The binder covers a surface formed by the edge of a β-sheet and the neighbouring loops and helices on a 4'-phosphopantetheinyl transferase domain-containing protein from Bacillota.

The target's sequence: MIDIFYTYNSIASDDFIKMILTQYYNIPNPVICKSFNGKPFIDGRKIHFNLTHSKQITALAVGKKRVGFDCESLTGKARPAVLNKFSDREKSEILSVGDFYTHWTAKESYIKFFGETLANLWRKVEFYRGHIYLRGELTDAHITQFEMDNYVFSICGDYSKFNIRKI

The starting design, an 87-residue minibinder: MSRFELLFYVVEGNKVVAVIRLRRGRYQYIKIVEIDLDDITLEIKPVRPEDVERRIEEIRRRYPGAPQSSPADRERALRMLRRFVRD

Predicted structure:
């Protein structure tokens, strides 16, 4: 099980992370480190988290295993310039704004799961028929998706059960 | 309007366990969705088409006294599912 915390309140990303770790994980005064590409983490702890922000929402996924996490508002319009960056077979599955953000967030969650090692390979990652392909080859990546409050969420990682908390 | 299809469901208090079919483009996906509003938990698992009847029977055994796909519970089941599922 993985915990999903979200808020519509205006709050800085690091402050949201610190509040959650302090209040729900008994980590007083957490020291948030940044990777080379700016991904926040806590050194020396077996706690994995990933932050996402879109429009009015800030959300944090927290679990015992590695996680990639992304969300996007469904109230926007599809971005034609970004659509051209999807493969032809991905485009065949994108028939609505919802399909667009479903594919977008799936690919982003996979990239974020691997962090810096795959950040520049977005064009080589495909989400097709519910599976992630890298350079045309099927991966063993597990993507779970849900929607809430007109946002779509994608979680990359070994998770199927979610505890969802509004802050 | 987006749609998912209810293949089977059980509602017990603030819990729903449903087998649903989603369509994305020309492809269909079957999932088990479990929602508990008391704990605000969501569980989503894929189901292969050949396993659907077996998985429904497993749910029936977990809820032996609950009405199965009851018309009286349908709208409540849909409201709970629509909170987390888009088709």

Every structure and binding effect described here is computed, and none is measured. Each trial mutates the parent sequence, meaning the best design so far, and is compared with it.

Trial 1 is Y27A+F84K. Binder Y27 rests against target E93 and R129 and hydrogen-bonds to Y128, while binder F84 contacts target I164 and makes a backbone hydrogen bond with E147. The result is a large predicted loss. The variant cannot be placed reliably on the target. Removing both aromatic rings probably costs too much packing, though their shares cannot be separated.

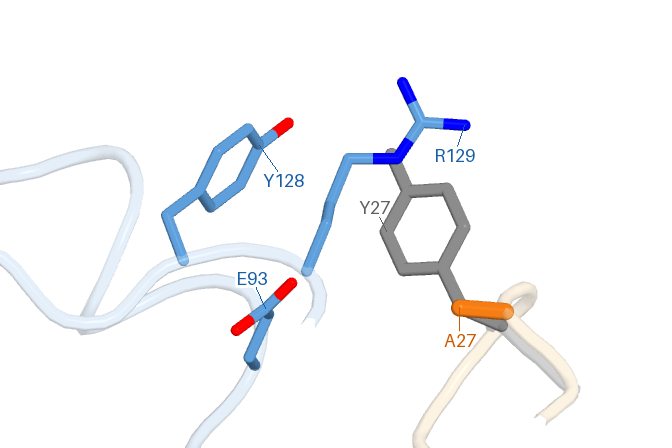
Y27A laid onto the parent's pose near target E93, Y128 and R129, with the old side chain gray, the new one orange and target residues blue. The close-ups each come from a single predicted structure, whose polar contacts are dashed; the description keeps to bonds found in a majority of the models.

Trial 2 makes L42M+R86Y. L42, on the binder's fourth strand, lies against target F146 and I164 and pairs its backbone with F162. Binder R86 forms a salt bridge with target E147. The modelled interaction gets much weaker. Methionine keeps the backbone pairing but trades F146 for F162, and tyrosine finds no lasting partner. Either the altered packing or the lost charge pair could be responsible.

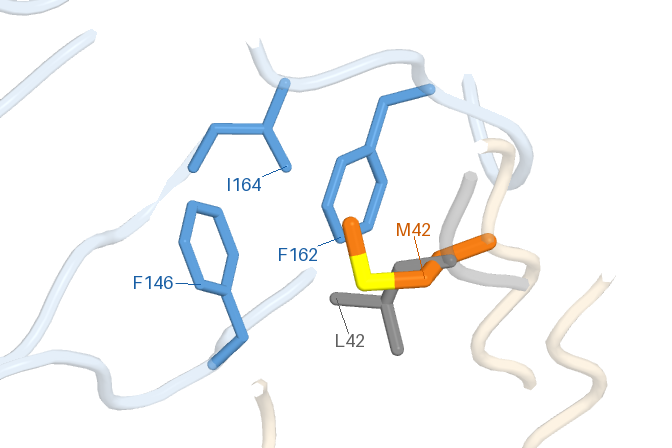
L42M with target F146, F162 and I164.

In trial 3, D39N+T41I changes a loop residue and a strand residue that both touch target N163, D39 through a hydrogen bond involving backbone. This variant is a better predicted binder and becomes the parent sequence. N39 has no steady contact, I41 lies against target K161, and binder Y29 gains a hydrogen bond to the backbone of target G130. Isoleucine favors strands and may suit the nonpolar stem of lysine, but neither mutation is tested alone.

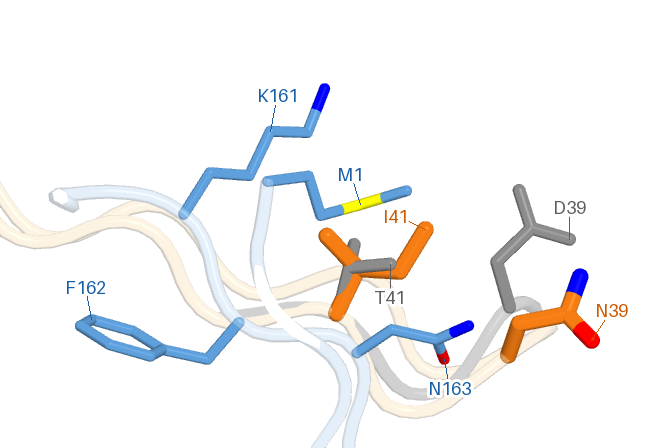
T41I and D39N with target M1, K161, F162 and N163.

Trial 4 is L42F+E43F, replacing the leucine against target F146 and I164 and the glutamate against target K161. The pair is predicted to destabilize the complex greatly, and no dependable pose emerges. A ring may crowd the leucine's site, and position 43 gives up a negative charge beside a lysine.

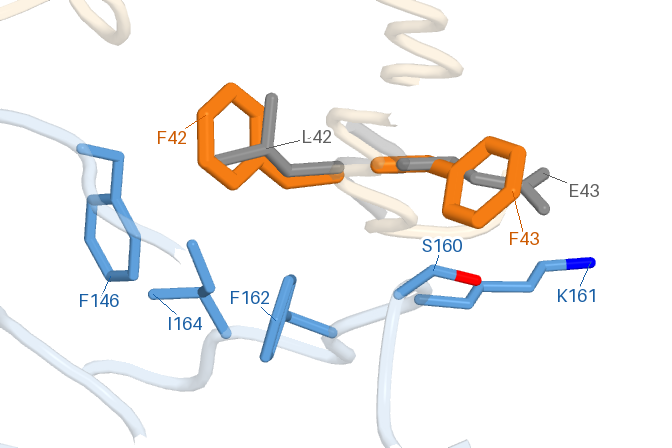
L42F and E43F laid onto the parent's pose near target F146, K161, F162 and I164.

Trial 5 makes I44R, where the isoleucine contacts target T144 and pairs its backbone with S160. A large predicted loss follows. Arginine keeps that pairing and hydrogen-bonds to target H142, but it leaves T144 and the binder shifts, pulling its Y27 and Y29 off target R129. The long, charged side chain seems to gain its contacts at the expense of the overall fit.

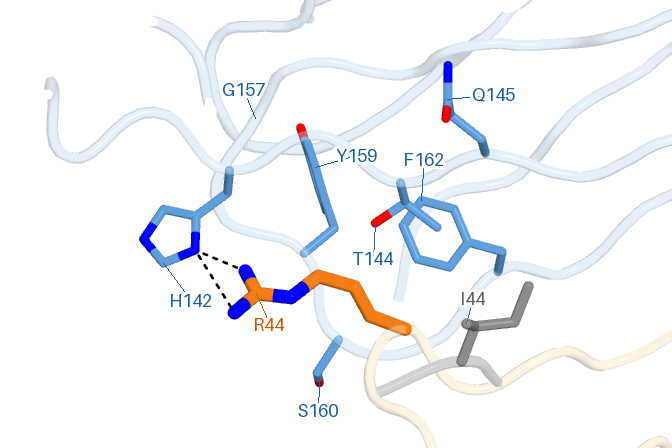
I44R with target H142, T144, S160 and F162.

Trial 6 is Y29W, on the binder's third strand. The tyrosine sits against target R129 and G130 and hydrogen-bonds to the G130 backbone. The variant is a poorer predicted binder. Tryptophan holds no steady contact, which suggests that the larger ring fits this target loop less well.

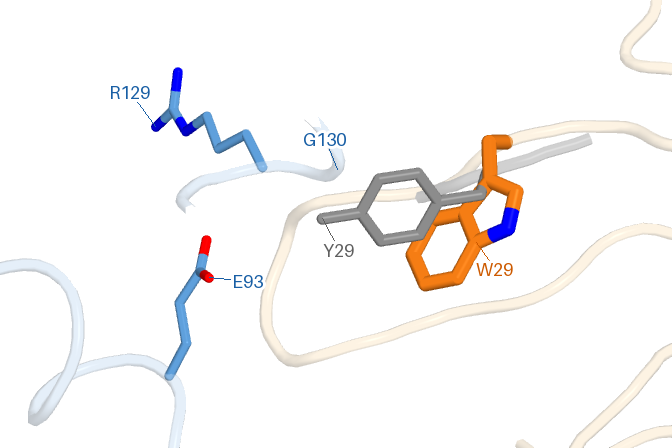
Y29W with target E93, R129 and G130.

Trial 7, Y27Q+I41M, replaces the ring against target R129 and the isoleucine against target K161. The modelled interaction becomes far weaker, with no trustworthy pose. Both variants lacking Y27 fare this way, hinting that an aromatic face suits the arginine, although each carries a second mutation.

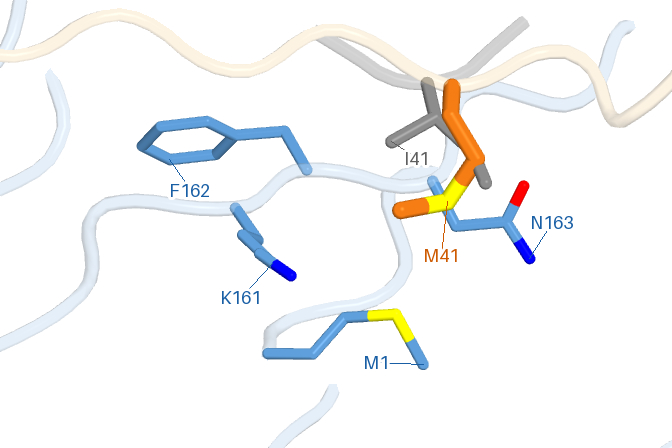
I41M with target M1, K161, F162 and N163.

Trial 8 makes K45H+P46R on the fourth strand. K45 contacts target S160, and P46 has no steady partner. The outcome is a predicted gain, and both mutations join the parent sequence. H45 only grazes S160, while R46 hydrogen-bonds to the backbone of target R129. That new link plausibly helps, even as binder Y29 loses its bond to G130, but the histidine may also contribute.

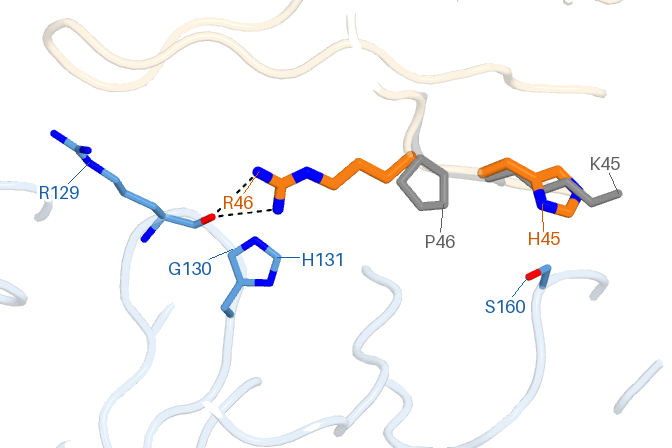
P46R and K45H with target R129, G130, H131 and S160.

Trial 9 is R3Q+L42V. Binder R3 makes no lasting target contact, whereas L42 lies against target F146 and I164. This is a much poorer predicted binder. Q3 stays free, and valine keeps the backbone pairing but touches only F162. Methionine, phenylalanine and valine at 42 all accompany large predicted losses, so leucine's shape probably matters, though none is tested alone.

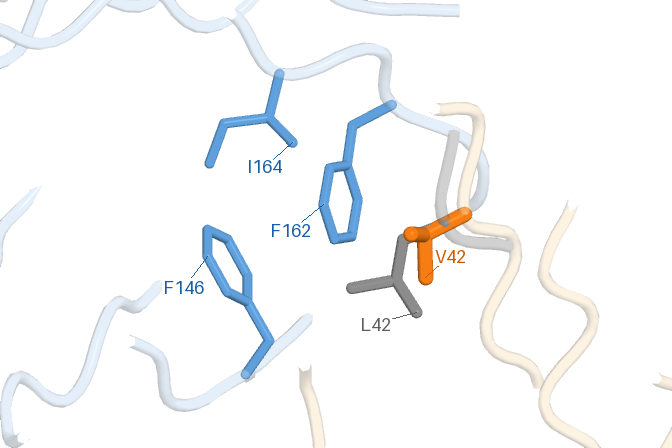
L42V with target F146, F162 and I164.

Trial 10 makes R46K+V85A. R46 bonds to the backbone of target R129, and V85 only brushes target E147. The change is predicted to destabilize the complex substantially. Lysine bonds to the G130 backbone instead, binder Y29 regains its bond there, and A85 remains marginal. Positive charge alone may not replace arginine's broad hydrogen-bonding group, or valine may support the binder's own structure.

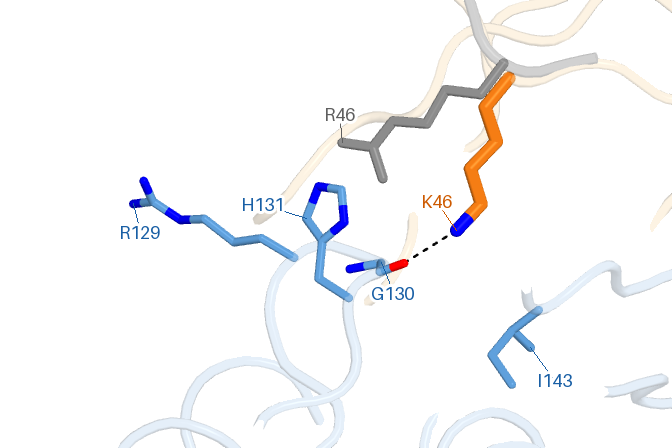
R46K with target R129, G130, H131 and I143.

In trial 11, E43D+R46N alters the binder residues that meet target K161 and the R129 backbone. The predicted loss is large, and the complex has no reliable arrangement. Both replacements are shorter and may fall short of their partners.

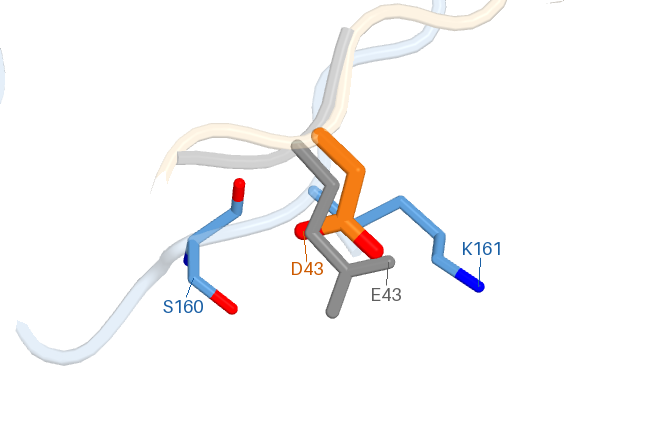
E43D with target S160 and K161.

Trial 12 is I40T, at a residue that contacts target I164 and pairs with its backbone. Predicted binding is essentially unchanged, so the parent sequence keeps isoleucine. Threonine preserves both interactions, probably because it is also β-branched and the hydrogen bonding needs only backbone.

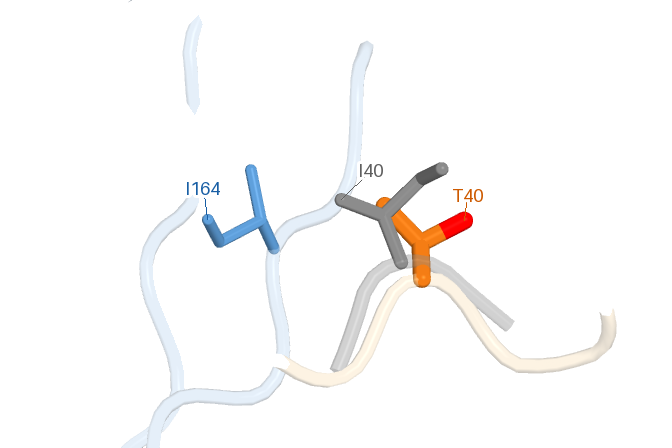
I40T with target I164.

Trial 13 makes R3F+R83A. R3 has no steady target partner, and R83, in the binder's second helix, just skims target E147 and M148. The modelled interaction gets weaker. F3 and A83 engage the target as little as the arginines do, so the contacts do not explain this result.

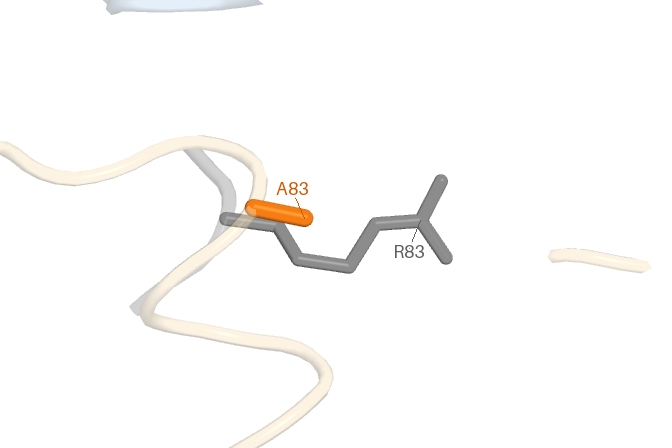
R83A, with no target residue close enough to be drawn.

Trial 14 is R26D, at a binder loop position with no lasting target contact. The mutation is predicted to stabilize the complex and enters the parent sequence. D26 forms a salt bridge with target R129, and binder R86 gains contact with target G98. Replacing a positive charge with a negative one near R129 likely turns repulsion into attraction.

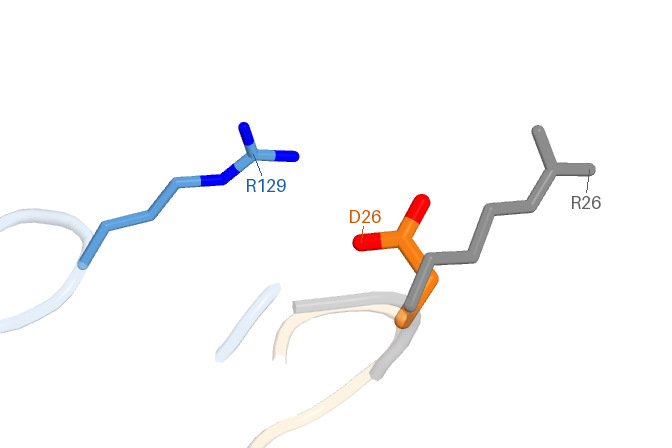
R26D with target R129.

Trial 15 makes R24K on the binder's second strand, where the arginine rests against target E93. The modelled interaction stays about level, and R24 is retained. Lysine keeps the E93 contact and adds a salt bridge with target D99. Either basic residue seems to suit this acidic patch, and the extra bridge brings no clear advantage.

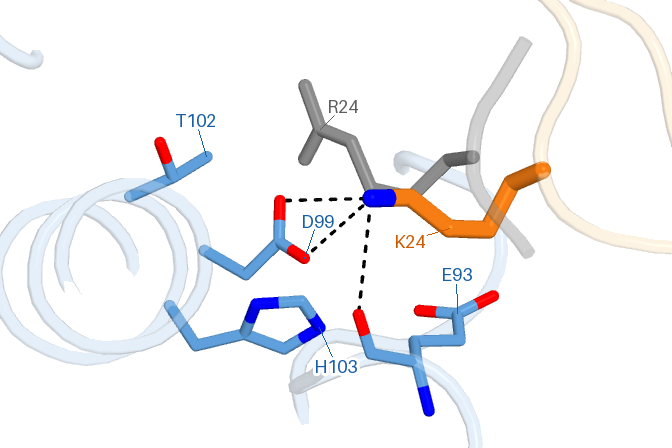
R24K with target E93, D99, T102 and H103.

The best design comes from trial 14. It carries R26D+D39N+T41I+K45H+P46R and is a far better predicted binder than the start, with a confidently modelled interface.

Its sequence: MSRFELLFYVVEGNKVVAVIRLRRGDYQYIKIVEIDLDNIILEIHRVRPEDVERRIEEIRRRYPGAPQSSPADRERALRMLRRFVRD

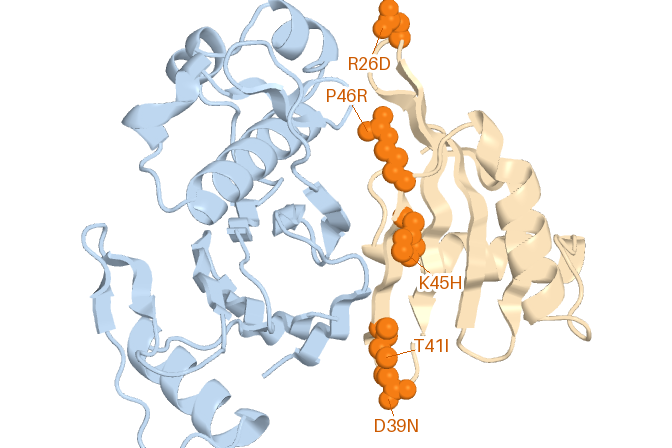
The final complex, with the target pale blue, the binder pale orange and the side chains that differ from the start as orange spheres.

The predictions favor a binder strand whose positions 40, 42 and 44 pair with the backbone of target I164, F162 and S160. Position 40 accepts isoleucine or threonine, while leucine at 42 reaches target F146 and isoleucine at 44 covers T144. Binder I41 and E43 lie against target K161.

Around target R129, they favor aspartate at binder position 26, tyrosines at 27 and 29, and arginine at 46. Elsewhere the best design holds F84 against target M148 and I164, R86 by the acidic D99 and E147, and a basic residue at 24 beside E93.

The clearest things to avoid are arginine at 44 and tryptophan at 29. Evidence from paired mutations also argues against reshaping L42, removing the rings at 27 and 84, or shortening the side chains at 43 and 46.